# Designing an antibody against a CGNR zinc finger protein

The target is a zinc finger CGNR domain-containing protein from Actinomycetes.

Target sequence: MVTTPDEDVLLALLNTTPMVAGERTDVLADPARALAWLDRQSGAPGRDEDFEFLRATRDCLQQLISEGTGLAALAPALVGVSYRAAVGDNGITWELTLPTTRGVAARAVVAWDALERRSPGRIRPCENTAECSLFLIDHSKGNSARWCSMAGCGNRMKVRRHYERQRAAKCAD

Starting antibody Fv, numbered sequentially along each chain (H: marks heavy, L: light, and target residues have no prefix): VH: EVQLQESGPSLVKPSQTLSLTCSVTGVSIKFGMWNWIRKFPGNKFEYMGYILLEYLEYYNPSLKSRISFTRDTSKNQFYLKLNSVTTEDTATYYCAIMDGEIWGAGTTVTVSS VL: DVVMTQSPVSLPVSLGDQASISCRSSQSLLRKNGDNYLHWFLQKPGQSPKLLIYKASNRASGVPDRFSGSGSGTDFTFKISRVEAEDLGVYFCFQAFKEPFTFGGGTKLEIK

Modelled complex:
């Protein structure tokens, strides 16, 4: 399964609130962890990324994807976002211009919109809602993925077999 | 089928750095929680720490100044380094997925002169 | 750290007996959602640990119904209704409630 770089950023952002020991955590609330997270993202994110704003944008995206509500709350992430025409090797290209302190937030919002337009319903929360707060992008042909990953809740549900086997059989039809 | 396998030296001298590898097949280490656990002589287990989602690390505070984790997603391996070992670090070392749904076979490391 | 006190240390049994193992934590392992973050593992000789019971009372896939777990909060019990030869080994409770996660001291189930 292949994602675009900005889809990877979107997914990574959505997954900054993992459940650990039964408690929801927030990677972006700890300054050292937030910087380490930022350093792993593709592209050259600005040194001055506004993590409080990024957390708010993430929360809005999580709500929108999980509940279908709050689209209008994404608007602040788009302030200063534009496309600029440039001459490329093979014609005119459109380059995304991003604000310096909110570039990652803007990339995530734009990536979410592009993904939903291209492939509606492919981004979803993990179905193990009692224990997991992670999201997935489904690249399967049947749009059949239920779990954040096989390494995560997929394998967890396999050890608990009854539930996972029933769901996998449904998807394989 | 998911499998985990530990590898590394069976003998390490005091004050050296212990380096272990967990090789994973059947799933990507890019996702999930990946744990290191050790068992001392006498059947006492110690939880050493985890890597979550390839970049979130937790270390048991008892080991924090000596322990570090790294990973290589292209080889589907994650690694343990434990600095400045003593004979008290003699143990069988395991890697495990998530809440211990699957464990590796374990590798026994003896620290002695 | 959450201290896990497991008893007995050794449990000699005859085949067909009931076995009971106690695990007590120094603080509650119960989350608001009603789940207890306490797991039970078995390590047979020469093998790696196997998950038997997760979240205090739920059997893992393939675990026979003669194995059961109960308890809540700080006091937990693991039972085998009729011990078979394949059940021999060392049993551990493990709390996944608060970092660092911790294990009980183990109970060796052995034939008299």
């Amino acid at each position: 399964m292949v994602t675009t770089p900005d889809e990877d950023v979107l997914l990574a952002l959505l997954n900054t609130t993992p459940m650990v020991a039964g408690e929801r955590t927030d990677v972006l609330a700890d300054p050292a962890r937030a910087l380490a997270w930022l350093d792993r993202q593709s592209g050259a994110p600005g040194r001055d990324e506004d993590f409080e704003f990024l957390r708010a944008t993430r929360d809005c995206l999580q709500q929108l994807i999980s509940e279908g509500t709050g689209l209008a709350a994404l608007a602040p992430a788009l302030v200063g976002v534009s496309y600029r025409a440039a001459v490329g090797d093979n014609g005119i290209t459109w380059e995304l211009t991003l604000p310096t302190t909110r570039g990652v937030a803007a990339r995530a919002v734009v990536a979410w919109d592009a993904l939903e337009r291209r492939s509606p319903g492919r981004i979803r929360p993990c179905e193990n809602t009692a224990e997991c707060s992670l999201f997935l992008i489904d690249h399967s042909k049947g749009n059949s993925a239920r779990w954040c990953s096989m390494a995560g809740c997929g394998n967890r549900m396999k050890v608990r077999r009854h539930y996972e086997r029933q769901r996998a059989a449904k998807c394989a039809d | 089928e998911v499998q985990l396998q530990e590898s590394g030296p069976s003998l390490v001298k005091p004050s050296q750095t212990l380096s272990l590898t967990c090789s994973v097949t059947g799933v990507s280490i890019k996702f999930g929680m990946w744990n290191w656990i050790r068992k001392f002589p006498g059947n006492k287990f110690e939880y050493m720490g985890y890597i979550l989602l390839e970049y979130l690390e937790y270390y048991n505070p008892s080991l924090k100044s000596r322990i570090s984790f790294t990973r290589d997603t292209s080889k589907n391996q994650f690694y343990l380094k434990l600095n400045s070992v003593t004979t008290e670090d003699t143990a069988t070392y395991y890697c495990a997925i998530m809440d211990g749904e699957i464990w590796g076979a374990g590798t026994t490391v003896t620290v002695s002169s | 750290d959450v201290v896990m006190t497991q008893s007995p240390v050794s449990l000699p049994v005859s085949l067909g007996d009931q076995a009971s193992i106690s695990c007590r934590s120094s603080q509650s392992l119960l989350r608001k959602n009603g789940d207890n973050y306490l797991h039970w593992f078995l390590q047979k000789p020469g093998q790696s640990p196997k998950l038997l019971i997760y979240k205090a009372s739920n059997r893992a896939s393939g675990v026979p119904d003669r194995f059961s777990g109960s308890g809540s909060g700080t006091d937990f019990t693991f039972k085998i209704s009729r011990v078979e030869a394949e059940d021999l080994g060392v049993y551990f409770c493990f709390q996944a409630f608060k970092e660092p996660f911790t294990f009980g001291g183990g109970t060796k189930l052995e034939i008299k």

All structures and swap effects here are inferred from computational predictions, and none is measured.

## The light-chain framework and the heavy-chain loops

Q: In step 1, is L:Y54->F likely to make the antibody stickier toward the target?

A: No, likely unchanged, so the working design stays as it is. Framework residue L:Y54 rests against R160, which phenylalanine only grazes. Elsewhere, H:Y55 gains a hydrogen bond to the N15 backbone and H:E54 fits less closely against R40. The tyrosine hydroxyl seems dispensable.

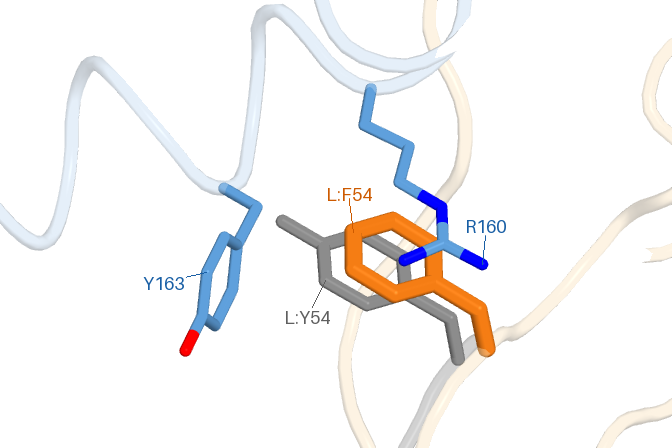
L:Y54->F near R160 and Y163, with the old side chain gray, the new one orange and target residues blue. Only one of the repeated predictions is pictured each time, with dashes for its possible hydrogen bonds; the text counts only contacts that most of the models share.

Q: In step 2, do H:Y55->I and L:F97->H together hurt or help predicted binding?

A: They hurt it badly and are discarded. H:Y55 in CDR-H2 lies against W37 and R40, while L:F97 in CDR-L3 just brushes A21. The variant has no reliable modelled placement. Losing a broad ring beside tryptophan and arginine could be costly, but either swap may be responsible.

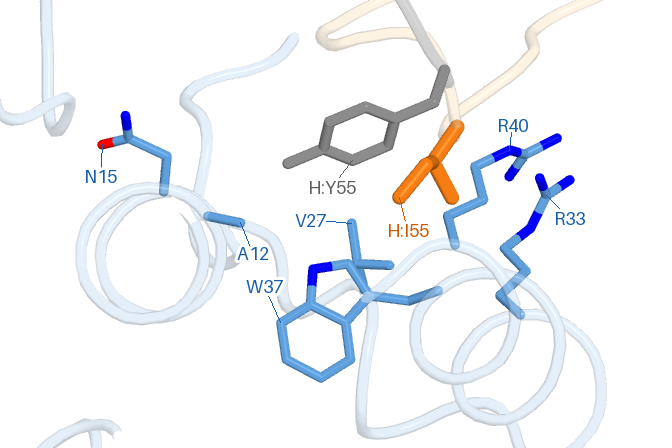
H:Y55->I, with target residues including W37 and R40.

Q: In step 3, is the H:W34->M variant expected to outperform the working design at binding?

A: No, it is expected to underperform by far. H:W34 in CDR-H1 sits against A151, and with methionine the complex cannot be modelled with confidence. The rigid indole may both cover that small side chain and brace the surrounding loops, so tryptophan stays.

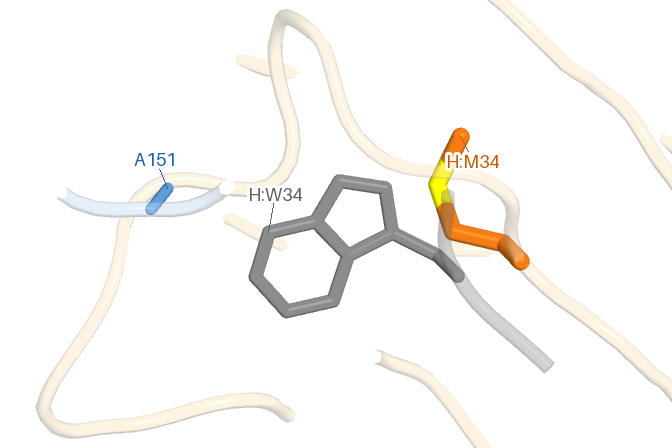
H:W34->M beside A151.

Q: In step 4, what is your best estimate: does H:F31->G strengthen, weaken or preserve binding?

A: It strengthens binding, by this estimate, and joins the working design. H:F31 in CDR-H1 presses on S149, whereas glycine only skims S149 and A151. H:E54 also loses its close fit against R40. Reduced contact does not explain a gain, but glycine may relieve crowding or let the loop bend more comfortably.

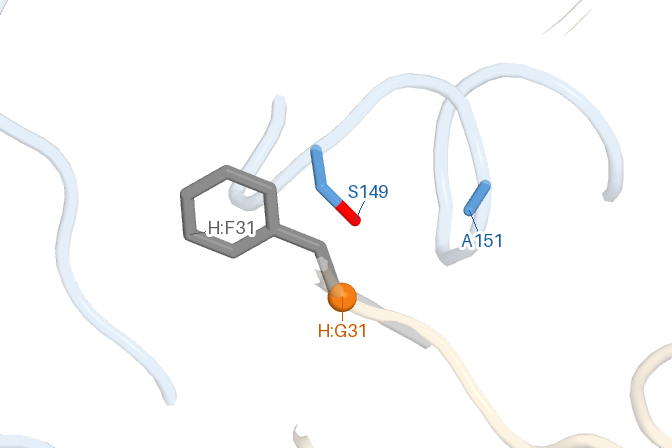
H:F31->G near S149 and A151.

## Around the target's A21 loop and R156 helix

Q: In step 5, what binding outcome is expected for L:R31->Y?

A: Likely severely impaired, so arginine stays. L:R31 in CDR-L1 hydrogen-bonds to the A21 backbone and lies along E23, forming a salt bridge with it. The tyrosine variant yields no dependable complex. This acidic stretch probably needs the positive charge and flexible reach of arginine.

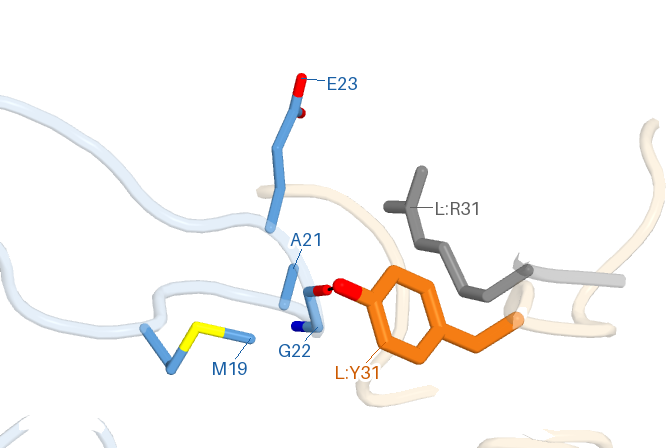
L:R31->Y near A21, G22 and E23.

Q: In step 6, are H:D99->M and L:D35->N likely to make the antibody stickier?

A: No, likely far less sticky, and neither is kept. H:D99 in CDR-H3 forms a salt bridge with R156, while L:D35 in CDR-L1 has no consistent target contact. The variant's placement is uncertain. Losing the bridge with nothing in return is one possible cause, but the light-chain swap could also disturb its own loop.

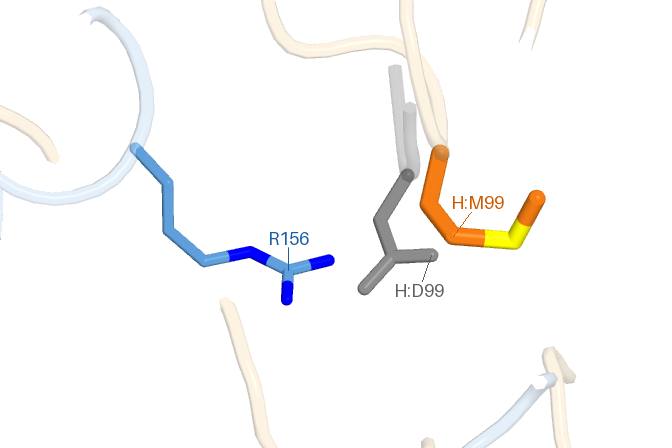
H:D99->M beside R156.

Q: In step 7, do L:Y54->F and L:E99->L together hurt or help predicted binding?

A: They help, and both enter the working design. L:Y54 touches V159 and R160 here, and phenylalanine retains R160. In CDR-L3, L:E99 and its replacement both merely graze V20. Elsewhere, H:Y50 settles against V20 and H:D99 adds a salt bridge with R160.

An uncharged residue may suit the neighborhood of nonpolar V20. L:Y54->F was neutral alone, which hints at the leucine, but that was on an earlier design, so the credit stays with the pair.

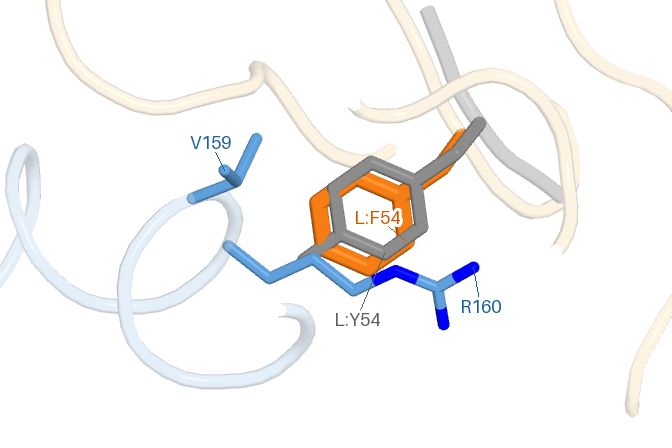
L:Y54->F near V159 and R160.

## CDR-H2 and the CDR1 loops

Q: In step 8, is the variant with H:Y55->L and H:L56->S expected to outperform the working design?

A: No, it is expected to fall far short and is dropped. Leucine at H:55 only brushes A12, V27, W37 and R40, where tyrosine lies firmly against the last two. Serine at H:56 trades leucine's contact with V27 for a hydrogen bond to R33. That bond apparently cannot make up for the lost nonpolar surface.

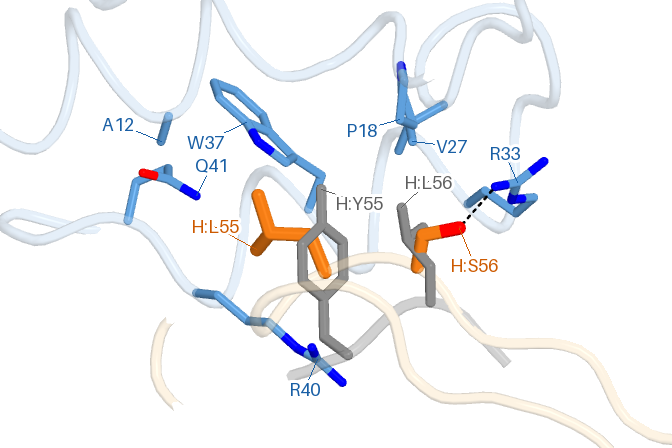
H:Y55->L and H:L56->S, with target residues including V27, R33, W37 and R40.

Q: In step 9, would you estimate that H:L52->V with L:L99->E strengthens, weakens or preserves binding?

A: It weakens binding greatly, by this estimate, so both leucines stay. Valine at H:52 in CDR-H2 still meets P18, and the restored glutamate still grazes V20. H:Y55 gains contact with V27 and L:Y37 with A21, while L:K55 loses its close fit against E131. These shifts do not explain so large a drop, and the two swaps cannot be separated.

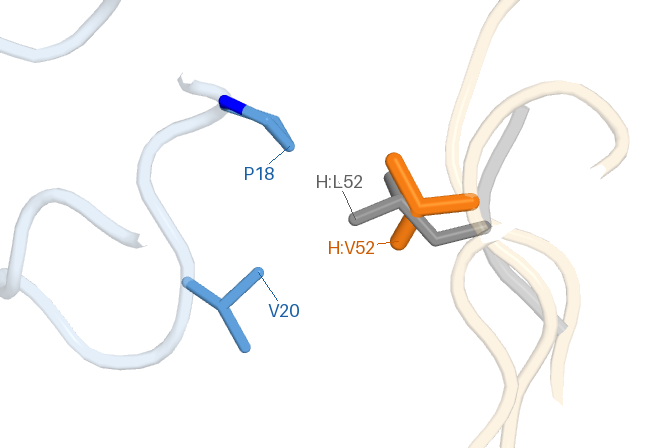
H:L52->V near P18 and V20.

Q: In step 10, what binding outcome is expected for H:G31->I?

A: Likely impaired, so glycine stays. Isoleucine restores firm contact with S149, and H:L53 gains contact with P18. Yet isoleucine, like phenylalanine, fares worse than glycine. This position seems to value space or backbone freedom over a bulky side chain.

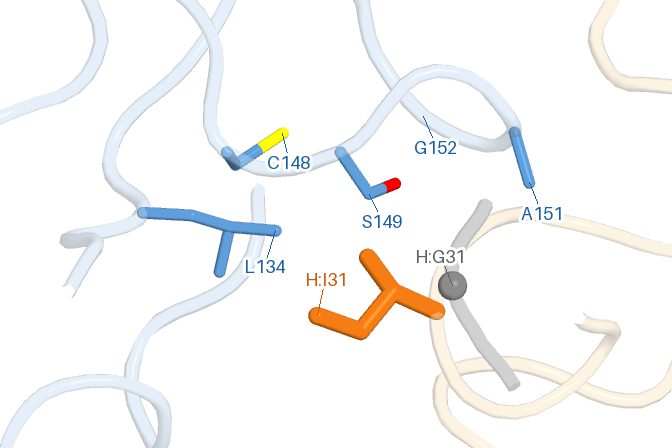
H:G31->I, with target residues including S149 and A151.

Q: In step 11, are H:Y55->S and L:R31->M likely to make the antibody stickier?

A: No, likely much less sticky, and both are rejected. No trustworthy arrangement of the complex emerges. Serine lacks the ring that covers W37 and R40, and methionine cannot reproduce arginine's bonds to A21 and E23. Either loss could matter.

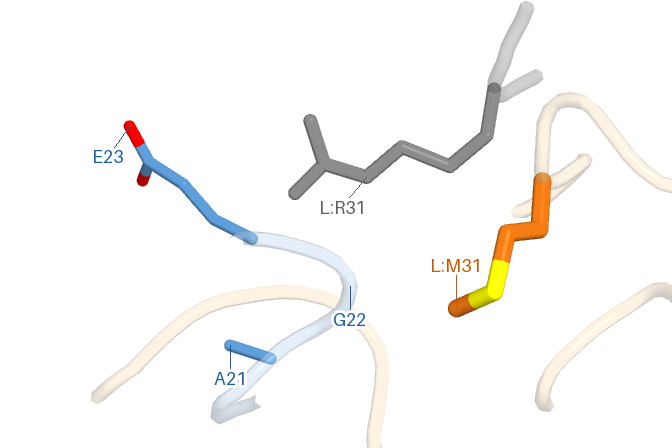
L:R31->M near A21, G22 and E23.

Q: In step 12, does H:Y55->L alone hurt or help predicted binding?

A: It hurts, so tyrosine stays. Leucine keeps the contact with W37 but gives up R40, suggesting that a flat ring spans the two better. The drop is smaller than in step 8, which implies that H:L56->S adds its own cost there.

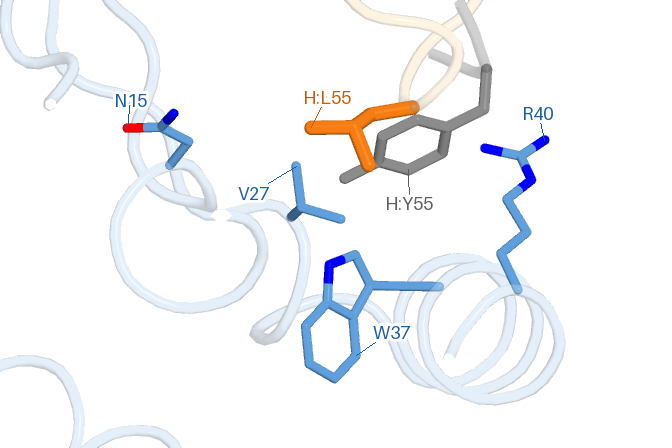
H:Y55->L, with target residues including W37 and R40.

## The R40 patch and the helix from M150 to Y163

Q: In step 13, is the variant with H:Y55->E and L:S61->N expected to outperform the working design?

A: No, it is expected to underperform by a wide margin and is set aside. Glutamate at H:55 forms a salt bridge with R40, but the W37 contact disappears and H:E54 loses its own bridge to R40. In CDR-L2, asparagine keeps serine's contact and backbone hydrogen bond with V159, adding a bond to the K158 backbone and contact with H162.

The neighboring glutamates may compete for one arginine, so the salt bridge simply moves while the ring is lost. The asparagine's own effect is unknown.

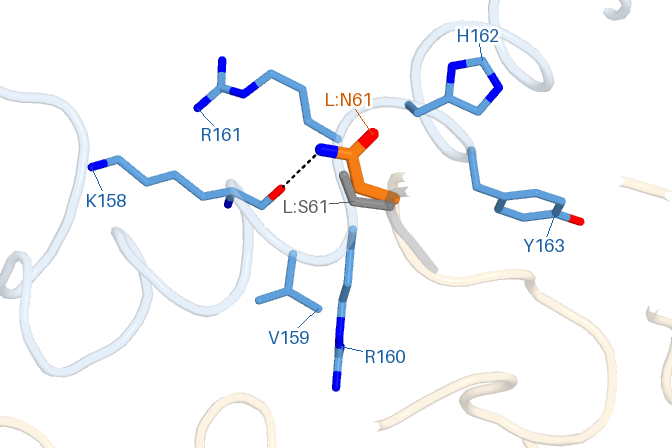
L:S61->N, with target residues including K158, V159 and H162.

Q: In step 14, would you estimate that H:E54->Y with H:I97->V strengthens, weakens or preserves binding?

A: It weakens binding sharply, by this estimate, and neither swap is kept. Tyrosine at H:54 in CDR-H2 gives up the salt bridge and only skims R40. In CDR-H3, the shorter valine scarcely reaches A151, which isoleucine contacts well. L:K55 also loosens against E131. Lost charge pairing and a looser fit could both contribute.

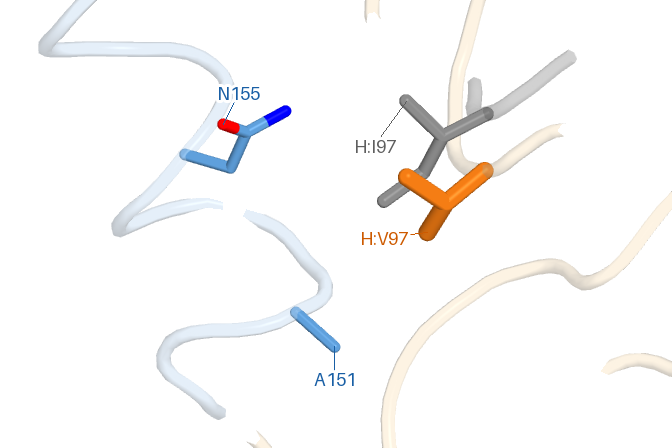
H:I97->V near A151 and N155.

Q: In step 15, what binding outcome is expected for H:I97->M?

A: Likely comparable to the working design, which keeps isoleucine. Methionine rests against N155 in place of A151. One contact seems to substitute for the other, so this position may accept different nonpolar side chains that reach the helix.

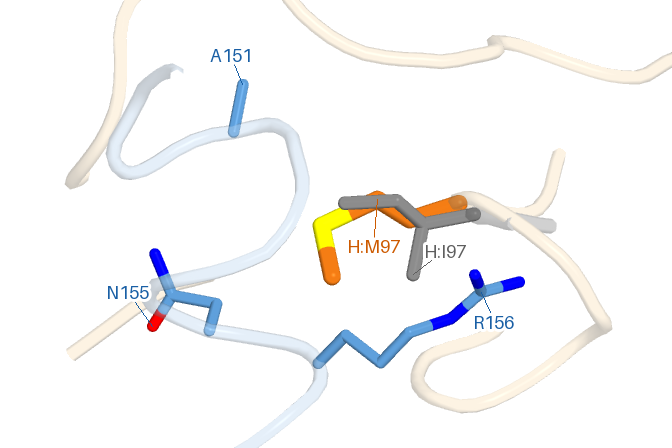
H:I97->M near A151, N155 and R156.

Q: In step 16, are H:D99->Y and H:I102->G likely to make the antibody stickier?

A: Yes, likely stickier, and both join the working design. Aspartate's salt bridges with R156 and R160 give way to a tyrosine that lies against R156 and A21 and hydrogen-bonds to the A21 backbone. H:102, also in CDR-H3, has no lasting target contact before or after. L:K55 loses its close fit against E131.

Tyrosine may repay the lost charge by linking two parts of the target, using a hydroxyl that the methionine of step 6 lacks. Glycine could also reshape the loop, so neither swap gets sole credit.

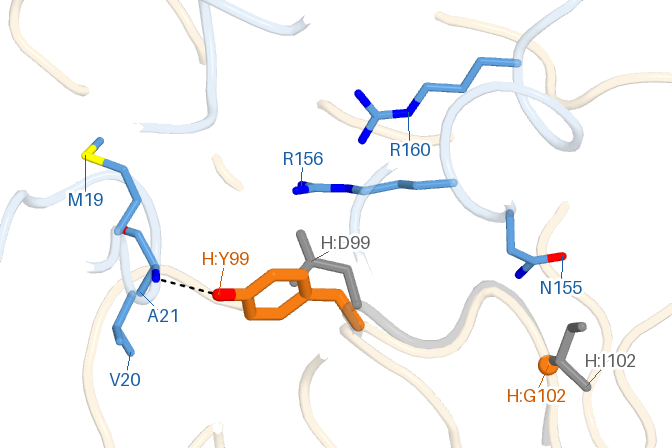
H:D99->Y and H:I102->G, with target residues including A21, R156 and R160.

Q: In step 17, do H:G32->D and L:R31->L together hurt or help predicted binding?

A: They hurt it severely and are discarded. The variant has no reliable modelled position on the target. H:G32 in CDR-H1 lightly touches S149, A151 and G152, where aspartate may lack room. Leucine cannot supply arginine's bonds to A21 and E23, and the cost of each swap is unresolved.

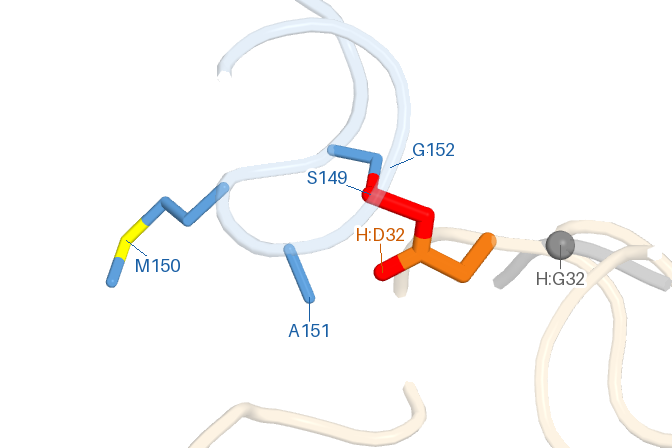
H:G32->D near S149, M150, A151 and G152.

## The whole interface

The best design is the one from step 16, carrying H:F31->G, H:D99->Y, H:I102->G, L:Y54->F and L:E99->L. It is predicted to bind far better than the start, and its interface is modelled with confidence.

Final sequence: VH: EVQLQESGPSLVKPSQTLSLTCSVTGVSIKGGMWNWIRKFPGNKFEYMGYILLEYLEYYNPSLKSRISFTRDTSKNQFYLKLNSVTTEDTATYYCAIMYGEGWGAGTTVTVSS VL: DVVMTQSPVSLPVSLGDQASISCRSSQSLLRKNGDNYLHWFLQKPGQSPKLLIFKASNRASGVPDRFSGSGSGTDFTFKISRVEAEDLGVYFCFQAFKLPFTFGGGTKLEIK

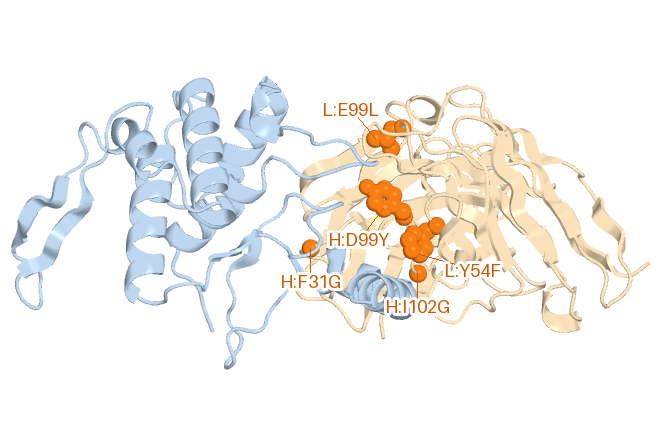
The final complex, with the target pale blue, the antibody pale orange and side chains that differ from the start as orange spheres.

At the target's P18 to E23 loop, the predictions favor arginine at L:31, bonding to the A21 backbone and E23. Every variant without it fares far worse, although only tyrosine is tried alone. Nonpolar and aromatic side chains cover the rest, with H:L52 and H:L53 on P18, H:Y50 on V20, and L:Y37 and L:F101 on A21.

Around W37 and R40, they favor tyrosine at H:55, flanked by acidic H:E54 for R40 and nonpolar H:L56 for V27. No variant with an aliphatic, small or acidic residue at H:55 keeps up.

Near S149 and A151, they favor glycine at H:31, tryptophan at H:34, and isoleucine or methionine at H:97. Farther along the helix, the favored design has H:Y99 linking R156 to A21, H:E101 pairing with R156, L:S61 bonding to the V159 backbone, and L:F54 against R160 and Y163. H:G102 and L:L99 make little or no direct contact and are supported only as parts of paired swaps.

The predictions argue against adding bulk at H:31, giving up H:W34 or the charge at L:31, and trading the CDR-H2 ring and its nonpolar neighbor for new polar bonds.